The starting design was a 119-residue nanobody, modelled against an acyl carrier protein from Agaricomycetes. Residues are numbered sequentially along each chain, not by an antibody scheme.

Target: MSLFRFAARTSALSRAAWSVRSVPRAFVPRAGYASSSGLSKDSIQTRIFDVLKGYEKIDPTKVLTPTASFAKDLGLDSLDAVEVVMAVEEEFSIEIPDAEADAIQSVDQAVDYIAKTPEAH

Starting nanobody: QVQLVESGGGLVQAGGSLRLSCAASGSISSIKIMGWYRQAPGKQRELVATIKSSGRRNYADSVKGRFTISRDNAKNTVYLQMNSLKPEDTAVYYCRHLIYIDGTYRFYWGQGTQVTVSS

Computed backbone of the complex, before any changes:
């Protein structure tokens, strides 16, 4: 409910036109591998799993998967999802606009958002 | 070991004001998010307001302009100033905080304080 409104919009525009050419700067790659944030998706996923493991409603015997749905797979209601996303904001030191936070309903959606967020760390 | 204790609830006439407090105690590394929730009889618990470590505040639409959240980090205490109270604000108010402790993030509840707004 820090997400006191919602908006569901699909972005029609992708900025995937950039490609990394063979340039002499091979040692310090810019965002352009797997993410804009400079974090690998594997590291983002691991940190999100650690956040989820601390959440009181998540059964420690449940297997966390990369595509786990907050509602269907983890049994979280809408208020739980808001709290999980707030904890993710704190873990990665970002602020997610309410409309975008409302759209995050699964682990892979959270990973994808963090991966394209340049200030995430 | 972490305890959240609310205070400041009570009975007030419509149009009146109350100030809620919630003090956190125990072995706490840092409090990341401080928040207020409420639950009216027969209704689901709802988020009322949050204040993040950055100082950013968020409010439910139903309380915007009437309620103000603030935090005092030196006292590990959150406040909710509730003005222009309406009978619809009658509920048990709970604080709920995201606390970083022992390398993990955990949410904690207070026990709640009753707010009753008479018409």
């Amino acid at each position: 409910m820090s997400l006191f409104r919602f908006a569901a919009r699909t972005s029609a525009l992708s900025r995937a036109a950039w490609s990394v050419r063979s340039v002499p700067r091979a040692f310090v790659p810019r965002a352009g591998y797997a993410s804009s944030s400079g974090l690998s998706k594997d590291s983002i996923q691991t940190r999100i799993f650690d956040v989820l493991k601390g959440y009181e409603k998540i059964d420690p015997t449940k297997v966390l998967t990369p595509t786990a749905s907050f509602a269907k797979d983890l049994g979280l209601d809408s208020l739980d999802a808001v709290e999980v996303v707030m904890a993710v904001e704190e873990e990665f030191s970002i602020e997610i606009p309410d409309a975008e936070a409302d759209a995050i309903q699964s682990v892979d959606q959270a990973v994808d958002y963090i991966a394209k967020t340049p200030e995430a760390h | 070991q972490v305890q959240l204790v609310e205070s400041g609830g009570g009975l007030v006439q419509a149009g009146g004001s109350l100030r809620l407090s919630c003090a956190a105690s125990g072995s706490i590394s840092s409090i990341k998010i401080m928040g207020w929730y409420r639950q009216a009889p027969g209704k689901q618990r709802e988020l009322v307001a949050t204040i993040k470590s950055s100082g950013r505040r968020n409010y439910a639409d139903s309380v915007k302009g009437r309620f103000t959240i603030s935090r005092d980090n030196a006292k590990n205490t959150v406040y909710l100033q509730m003005n222009s109270l309406k009978p619809e604000d009658t509920a048990v108010y709970y604080c709920r905080h995201l606390i970083y402790i022992d390398g993990t993030y955990r949410f904690y509840w207070g026990q709640g304080t009753q707010v009753t707004v008479s018409s």

The nanobody sat against a largely helical, acidic surface. Its K52 and R56, in CDR2, formed salt bridges with target E89 and E95, while R96 in CDR3 paired with target E56 and E83. Binder Y37, S53 and Y105 hydrogen-bonded to target E83, E90 and E91, respectively. Among the nonpolar side chains, I33 lay against target M86 and E90, L98 against target A87 and E90, and F107 against target Y55 and E83.

All structures and outcomes here were computed, and none was confirmed by experiment. A script chose the edits, applying each set to the running best, which at first was the starting design.

## Design 1: K52Y/R96H

K52Y/R96H was predicted to diminish binding. In a shifted pose, Y52 replaced the lysine's salt bridge to target E89 with a hydrogen bond and lay along target M86, E89 and E90. H96 hydrogen-bonded to target E83 but lost the arginine's salt bridges. Histidine is shorter and mostly uncharged, which could explain the loss, though neither edit was tested alone.

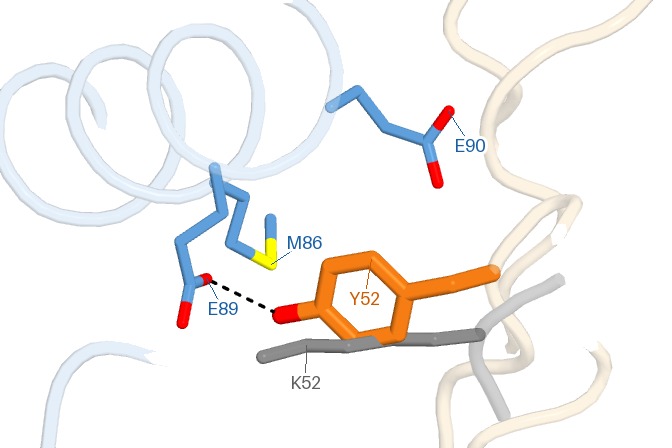
K52Y beside target M86, E89 and E90, with the old side chain gray, the new one orange and target residues blue. Dashes in these pictures mark polar contacts in a single prediction; the description keeps to bonds found in a majority of the models.

## Design 2: K52P/T104K

With K52P/T104K, predicted binding was essentially unchanged. Proline gave up the salt bridge to target E89 and only grazed target E90, while the backbone of binder S53 gained a hydrogen bond to that glutamate. Position 104 made no lasting contact before or after. The lysine's bridge thus seemed dispensable, but the running best stayed the same.

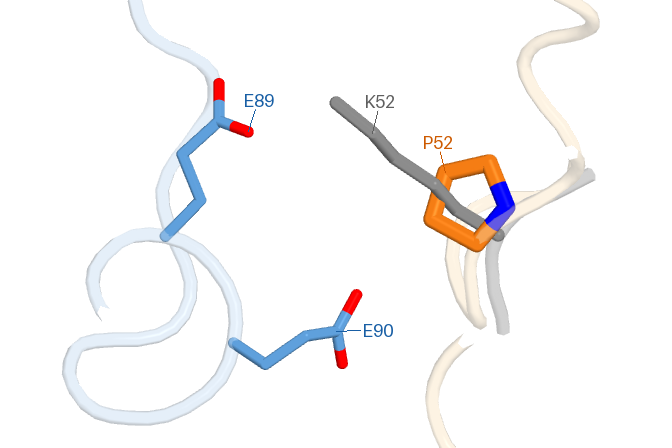
K52P with target E89 and E90.

## Design 3: R96H/Y105R

R96H/Y105R was predicted to be highly damaging. The binder could no longer be placed reliably, so there were no new contacts to read. The edits removed the arginine that bridged target E56 and E83 and the ring that met target E91. A new positive charge at 105 evidently did not compensate.

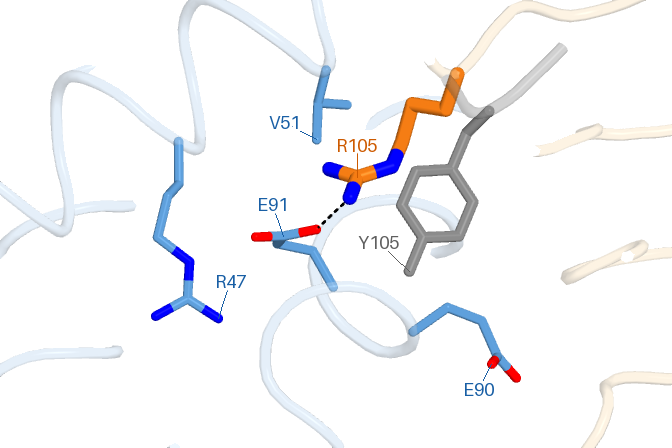
Y105R among target R47, V51, E90 and E91.

## Design 4: S53K/Y59L/F107E

Predicted affinity was much lower for S53K/Y59L/F107E, whose position on the target was uncertain. Binder S53 had hydrogen-bonded to target E90, whereas Y59 had no regular partner. F107E put a carboxylate where a ring had rested on target Y55 and E83, so repulsion was one plausible cause.

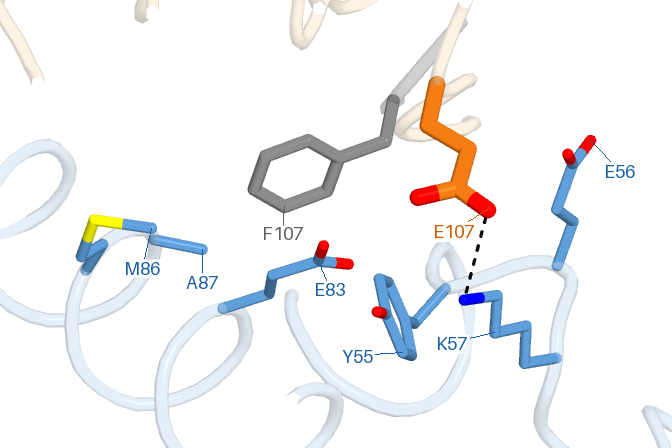
F107E with target Y55, E56, K57, E83, M86 and A87.

## Design 5: R96H/Y105K

R96H/Y105K was far inferior by the score and gave no dependable pose. Like arginine in design 3, lysine could in principle have paired with target E91. Both results were much poorer than design 1, which also carried R96H, hinting that losing the ring at 105 added to the harm.

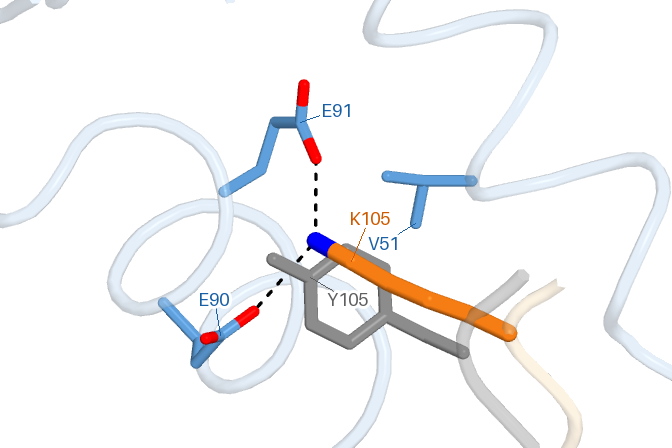
Y105K near target V51, E90 and E91.

## Design 6: K52T/Y59W/F107G

K52T/Y59W/F107G was predicted to diminish binding sharply, leaving the pose unresolved. Threonine removed the salt bridge to target E89, and tryptophan enlarged a residue outside the interface. Since design 2 had managed without that bridge, the likelier problem was glycine, which left no side chain to cover target Y55 and E83.

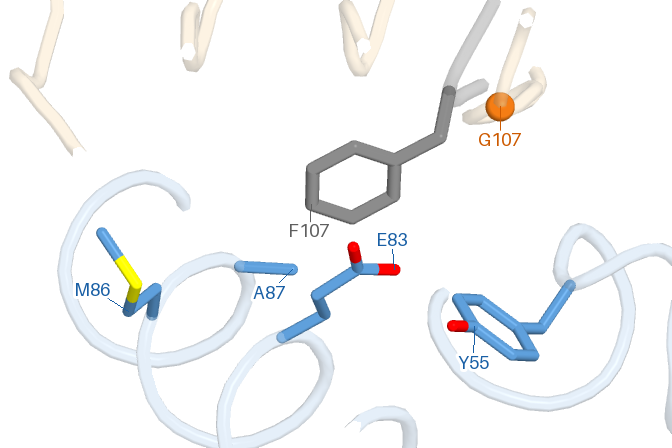
F107G with target Y55, E83, M86 and A87.

## Design 7: L98P/F107L

For L98P/F107L, predicted binding was greatly reduced, and no trustworthy complex emerged. Binder L98 had touched target A87 and E90, and proline may have distorted CDR3 there. Leucine at 107 remained nonpolar but lacked the flat face that had met target Y55. Either edit could have been responsible.

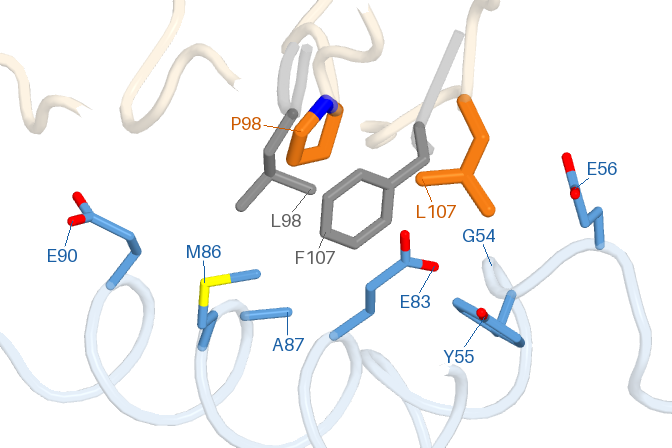
L98P/F107L laid onto the earlier design's pose, with target G54, Y55, E56, E83, M86, A87 and E90.

## Design 8: I33L/R56F/Y105F

I33L/R56F/Y105F was predicted to be tolerated, roughly matching the running best without replacing it. Binder F56 and F105 stayed against target E95 and E91, despite losing a salt bridge and a hydrogen bond, respectively. L33 kept target M86 but left E90. As the pose shifted, binder T50 reached target M86 and K52 settled against target E89 and E90, perhaps offsetting the lost polar bonds.

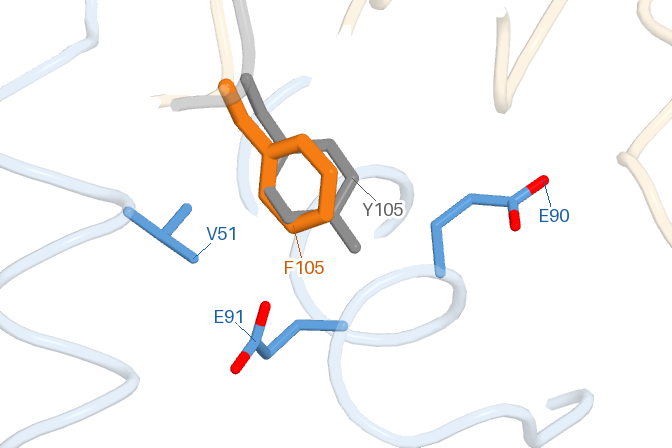
Y105F beside target V51, E90 and E91.

## Design 9: I33K/F107Y

Predicted affinity was far lower with I33K/F107Y, and the pose was unreliable. Lysine brought a charge to the spot where isoleucine had covered the nonpolar target M86. Tyrosine added a hydroxyl to the ring beside target Y55 and E83. Burying either polar group could be costly, and the pair did not reveal which mattered.

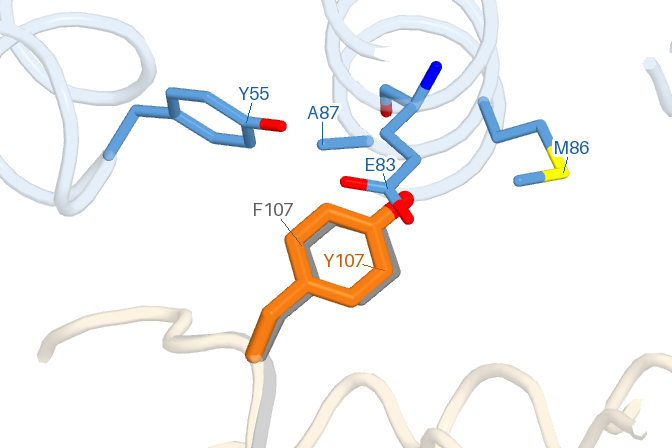
F107Y laid onto the earlier design's pose, with target Y55, E83, M86 and A87.

## Design 10: R56K/L98V

R56K/L98V left predicted binding about the same and was not kept. Lysine preserved the salt bridge to target E95, while the shorter valine only brushed target A87. The pose adjusted: binder R96 and F107 lost close packing with target E83, but Y37 gained it, T50 met target M86 and F107 reached target G54. These gains and losses apparently balanced.

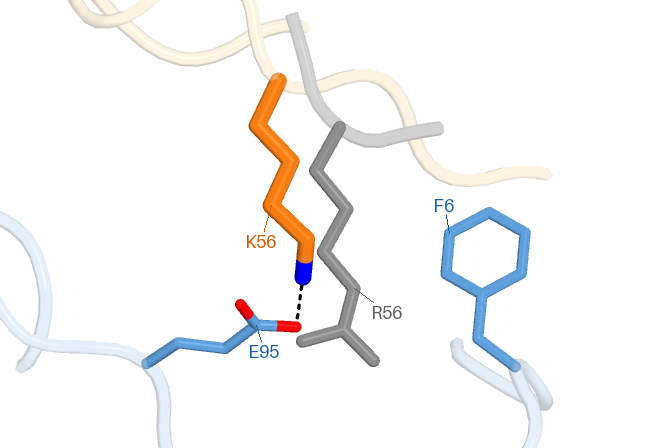
R56K with target F6 and E95.

## Design 11: I33L/K52Y

I33L/K52Y was predicted to boost binding and became the running best. L33 retained the contacts with target M86 and E90. Y52 exchanged the salt bridge to target E89 for a hydrogen bond and laid its ring along target E89 and E90. In the shifted pose, binder R56 took over the bridge to target E89, T50 met target M86 and the S53 backbone bonded to target E90, although L98 lost that residue.

Tyrosine thus seemed to add contact while a neighbor supplied the charge. Each edit had appeared before without a gain, so the benefit may have depended on combining them or on shedding their earlier companions, such as R96H.

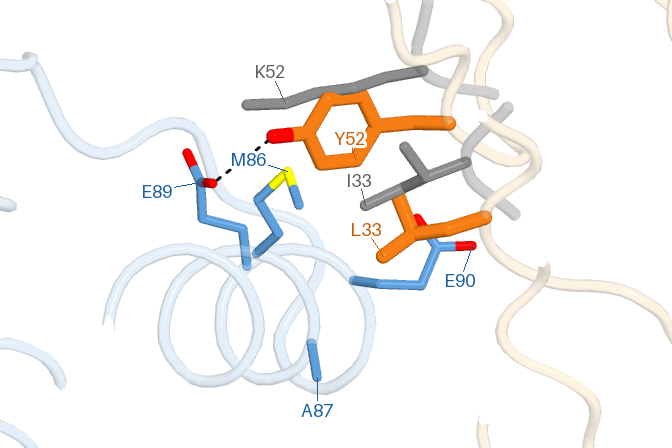
I33L/K52Y against target M86, A87, E89 and E90.

## Design 12: R56H/F107V

R56H/F107V was predicted to be severely damaging. H56 still touched target E95 but bridged neither it nor target E89. V107 kept target Y55 while losing target E83 and A87. Nearby, binder R96 gave up its salt bridge to target E56 and hydrogen-bonded to target Y55, suggesting that the large ring had helped organize this corner.

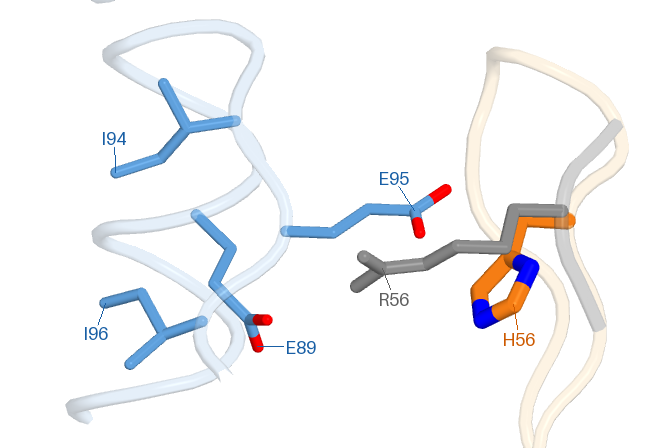
R56H with target E89, I94, E95 and I96.

## Design 13: Y52T/R96N

Y52T/R96N was greatly inferior by the score, with no credible placement of the binder. Threonine removed the ring lying along target E89 and E90. Asparagine, short and neutral, could not reproduce the arginine's salt bridges to target E56 and E83. Two separate parts of the interface were probably weakened together.

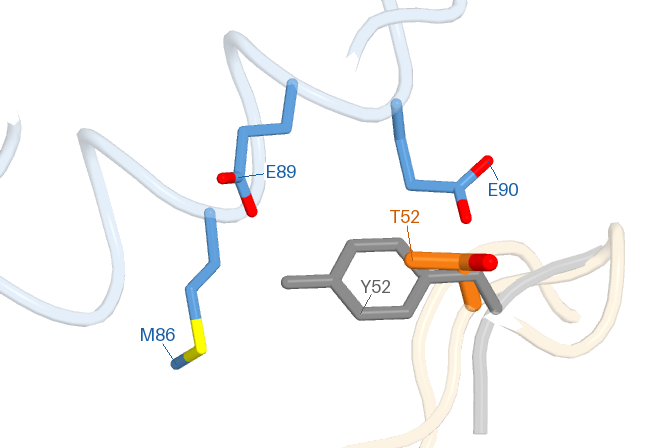
Y52T near target M86, E89 and E90.

## Design 14: R96V/R106K

Predicted binding was strongly reduced by R96V/R106K, and the nanobody adopted a different pose. V96 touched target L79 instead of pairing with target E56 and E83. K106 lost only the arginine's faint contact with target G54. That pointed to the missing charge at 96 as the likelier cause.

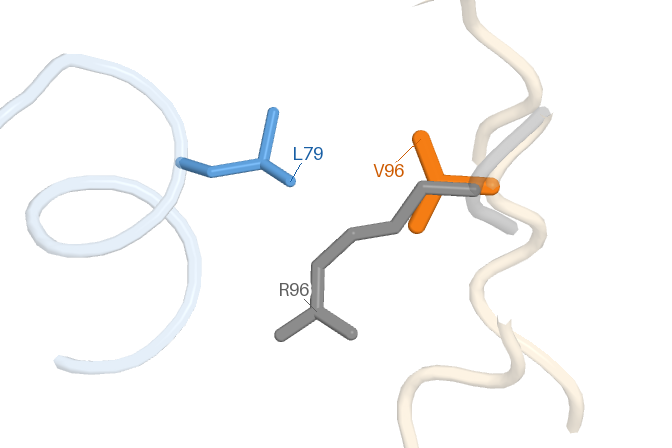
R96V with target L79, the old binder laid onto the new pose.

## Design 15: S53D/L98D/F107Y

S53D/L98D/F107Y was predicted to diminish binding drastically and yielded no clear pose. Aspartate replaced both a serine that hydrogen-bonded to target E90 and a leucine that covered target A87. Extra negative charge on this acidic face was probably repulsive, so the effect of F107Y again could not be separated.

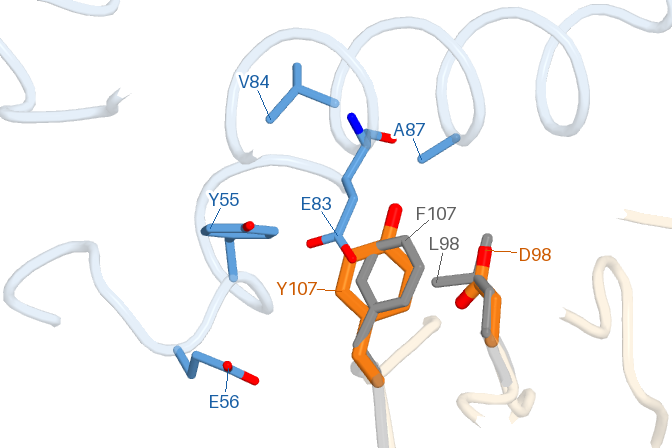
L98D/F107Y laid onto the earlier design's pose, with target Y55, E56, E83, V84 and A87.

## Design 16: N58Y/I99T/T104R

With N58Y/I99T/T104R, predicted binding was improved, and this design became the running best. None of these positions had held a steady contact, and afterwards only Y58 came lightly against target D98. Elsewhere, binder F107 reached target G54 and W109 hydrogen-bonded to target E56. An indirect adjustment of CDR3 or the added positive charge may have helped, but the edited residues' own contacts did not explain the gain.

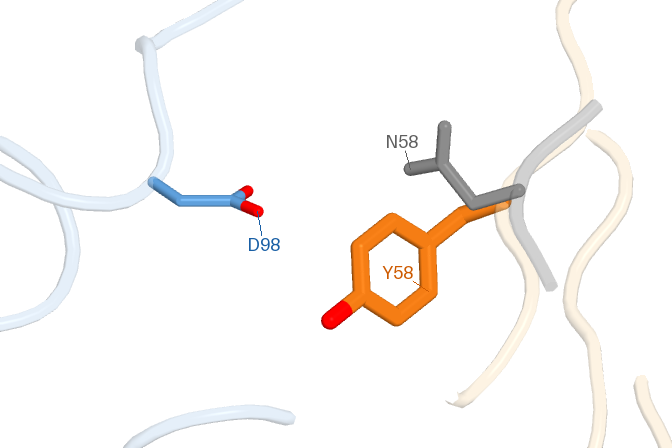
N58Y beside target D98.

## Design 17: Y52N/L98G

Predicted affinity was much lower after Y52N/L98G. N52 lost the tyrosine's hold on target E89 and only skimmed target E90, while G98 left target A87. The losses spread: binder L33 parted from target E90, Y37 from target L79, and R96 from its salt bridge with target E56. Removing bulk at both positions seemed to loosen the whole interface.

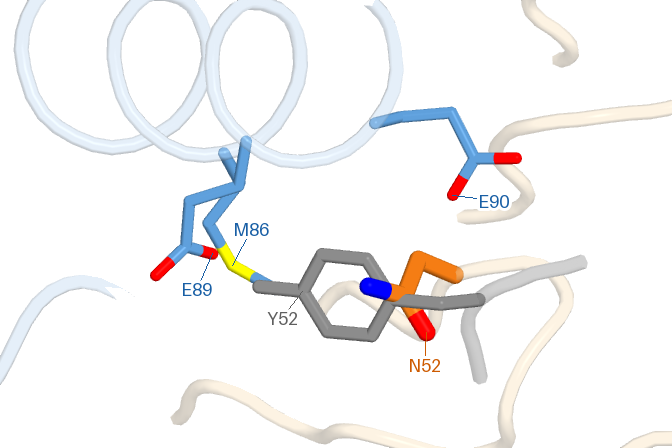
Y52N with target M86, E89 and E90.

## Design 18: K32N/R56V/F107Q

K32N/R56V/F107Q was far inferior by the score and could not be positioned with confidence. The edits shortened a lysine touching target E90, removed the salt bridges to target E89 and E95, and put a polar amide in place of the ring against target G54, Y55 and E83. Lost charge and lost packing may both have contributed.

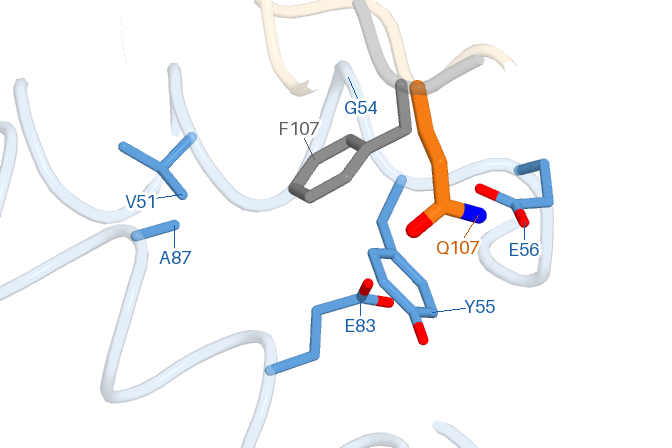
F107Q laid onto the earlier design's pose, with target V51, G54, Y55, E56, E83 and A87.

## Design 19: L33E/T50V

L33E/T50V was predicted to be very damaging, and the pose became uncertain. Binder L33 had covered target M86, A87 and E90, and T50 had also touched target M86. Valine is close to threonine in size, so suspicion fell mainly on the glutamate, a negative charge on a nonpolar patch beside another glutamate.

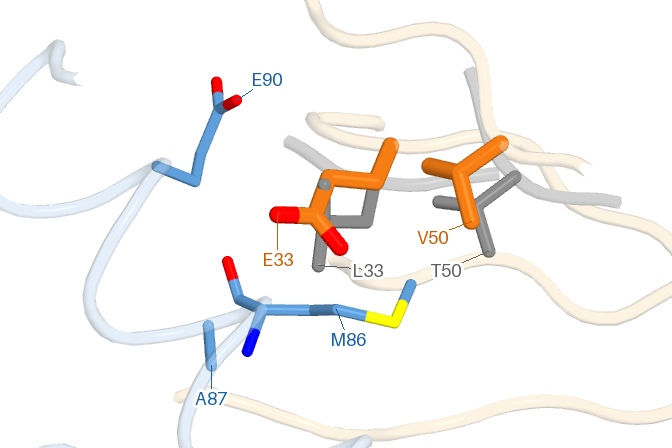
L33E/T50V with target M86, A87 and E90.

## What the target wants from a binder

The best overall was design 16, carrying I33L/K52Y/N58Y/I99T/T104R. Its interface was modelled with confidence, and its predicted affinity was much higher than that of the start.

Final nanobody: QVQLVESGGGLVQAGGSLRLSCAASGSISSIKLMGWYRQAPGKQRELVATIYSSGRRYYADSVKGRFTISRDNAKNTVYLQMNSLKPEDTAVYYCRHLTYIDGRYRFYWGQGTQVTVSS

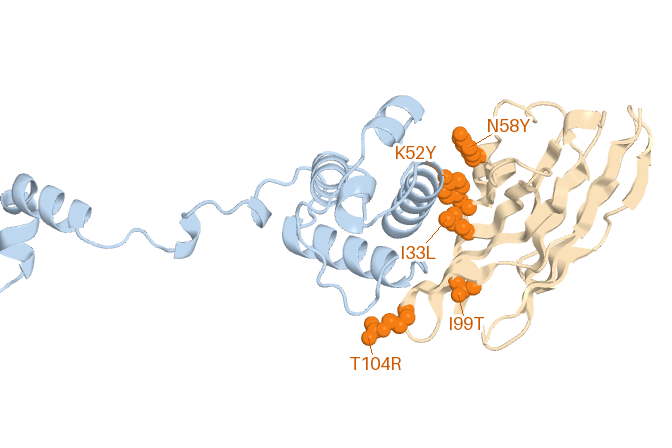
The whole final complex, with the target pale blue, the binder pale orange and side chains that differ from the start as orange spheres.

The predictions favored a binder that covered the target's nonpolar patches and met the surrounding glutamates with well-placed partners. Arginine at binder position 96, bridging target E56 and E83, and phenylalanine at 107, against target G54, Y55 and E83, appeared central. Every design that replaced either fared worse, though always alongside other edits.

Over target M86 and A87, the predictions favored aliphatic side chains: leucine or isoleucine at 33, and leucine or valine at 98. The best arrangement at target E89, E90 and E95 combined binder Y52, S53 and R56, although lysine and phenylalanine at 56 were tolerated before Y52 arrived. At 105, beside target V51 and E91, an aromatic ring seemed to matter more than its hydroxyl. Framework Y37 and W109 added hydrogen bonds to target E83 and E56, while peripheral positions 58, 99 and 104 offered room for change.

The predictions argued against adding acidic residues to the contact face, placing charges over the nonpolar patch, or cutting large contact residues down to glycine. Even on this acidic target, designs that swapped a packing residue for lysine or arginine fared poorly, so positive charge seemed useful only where it left the packing intact.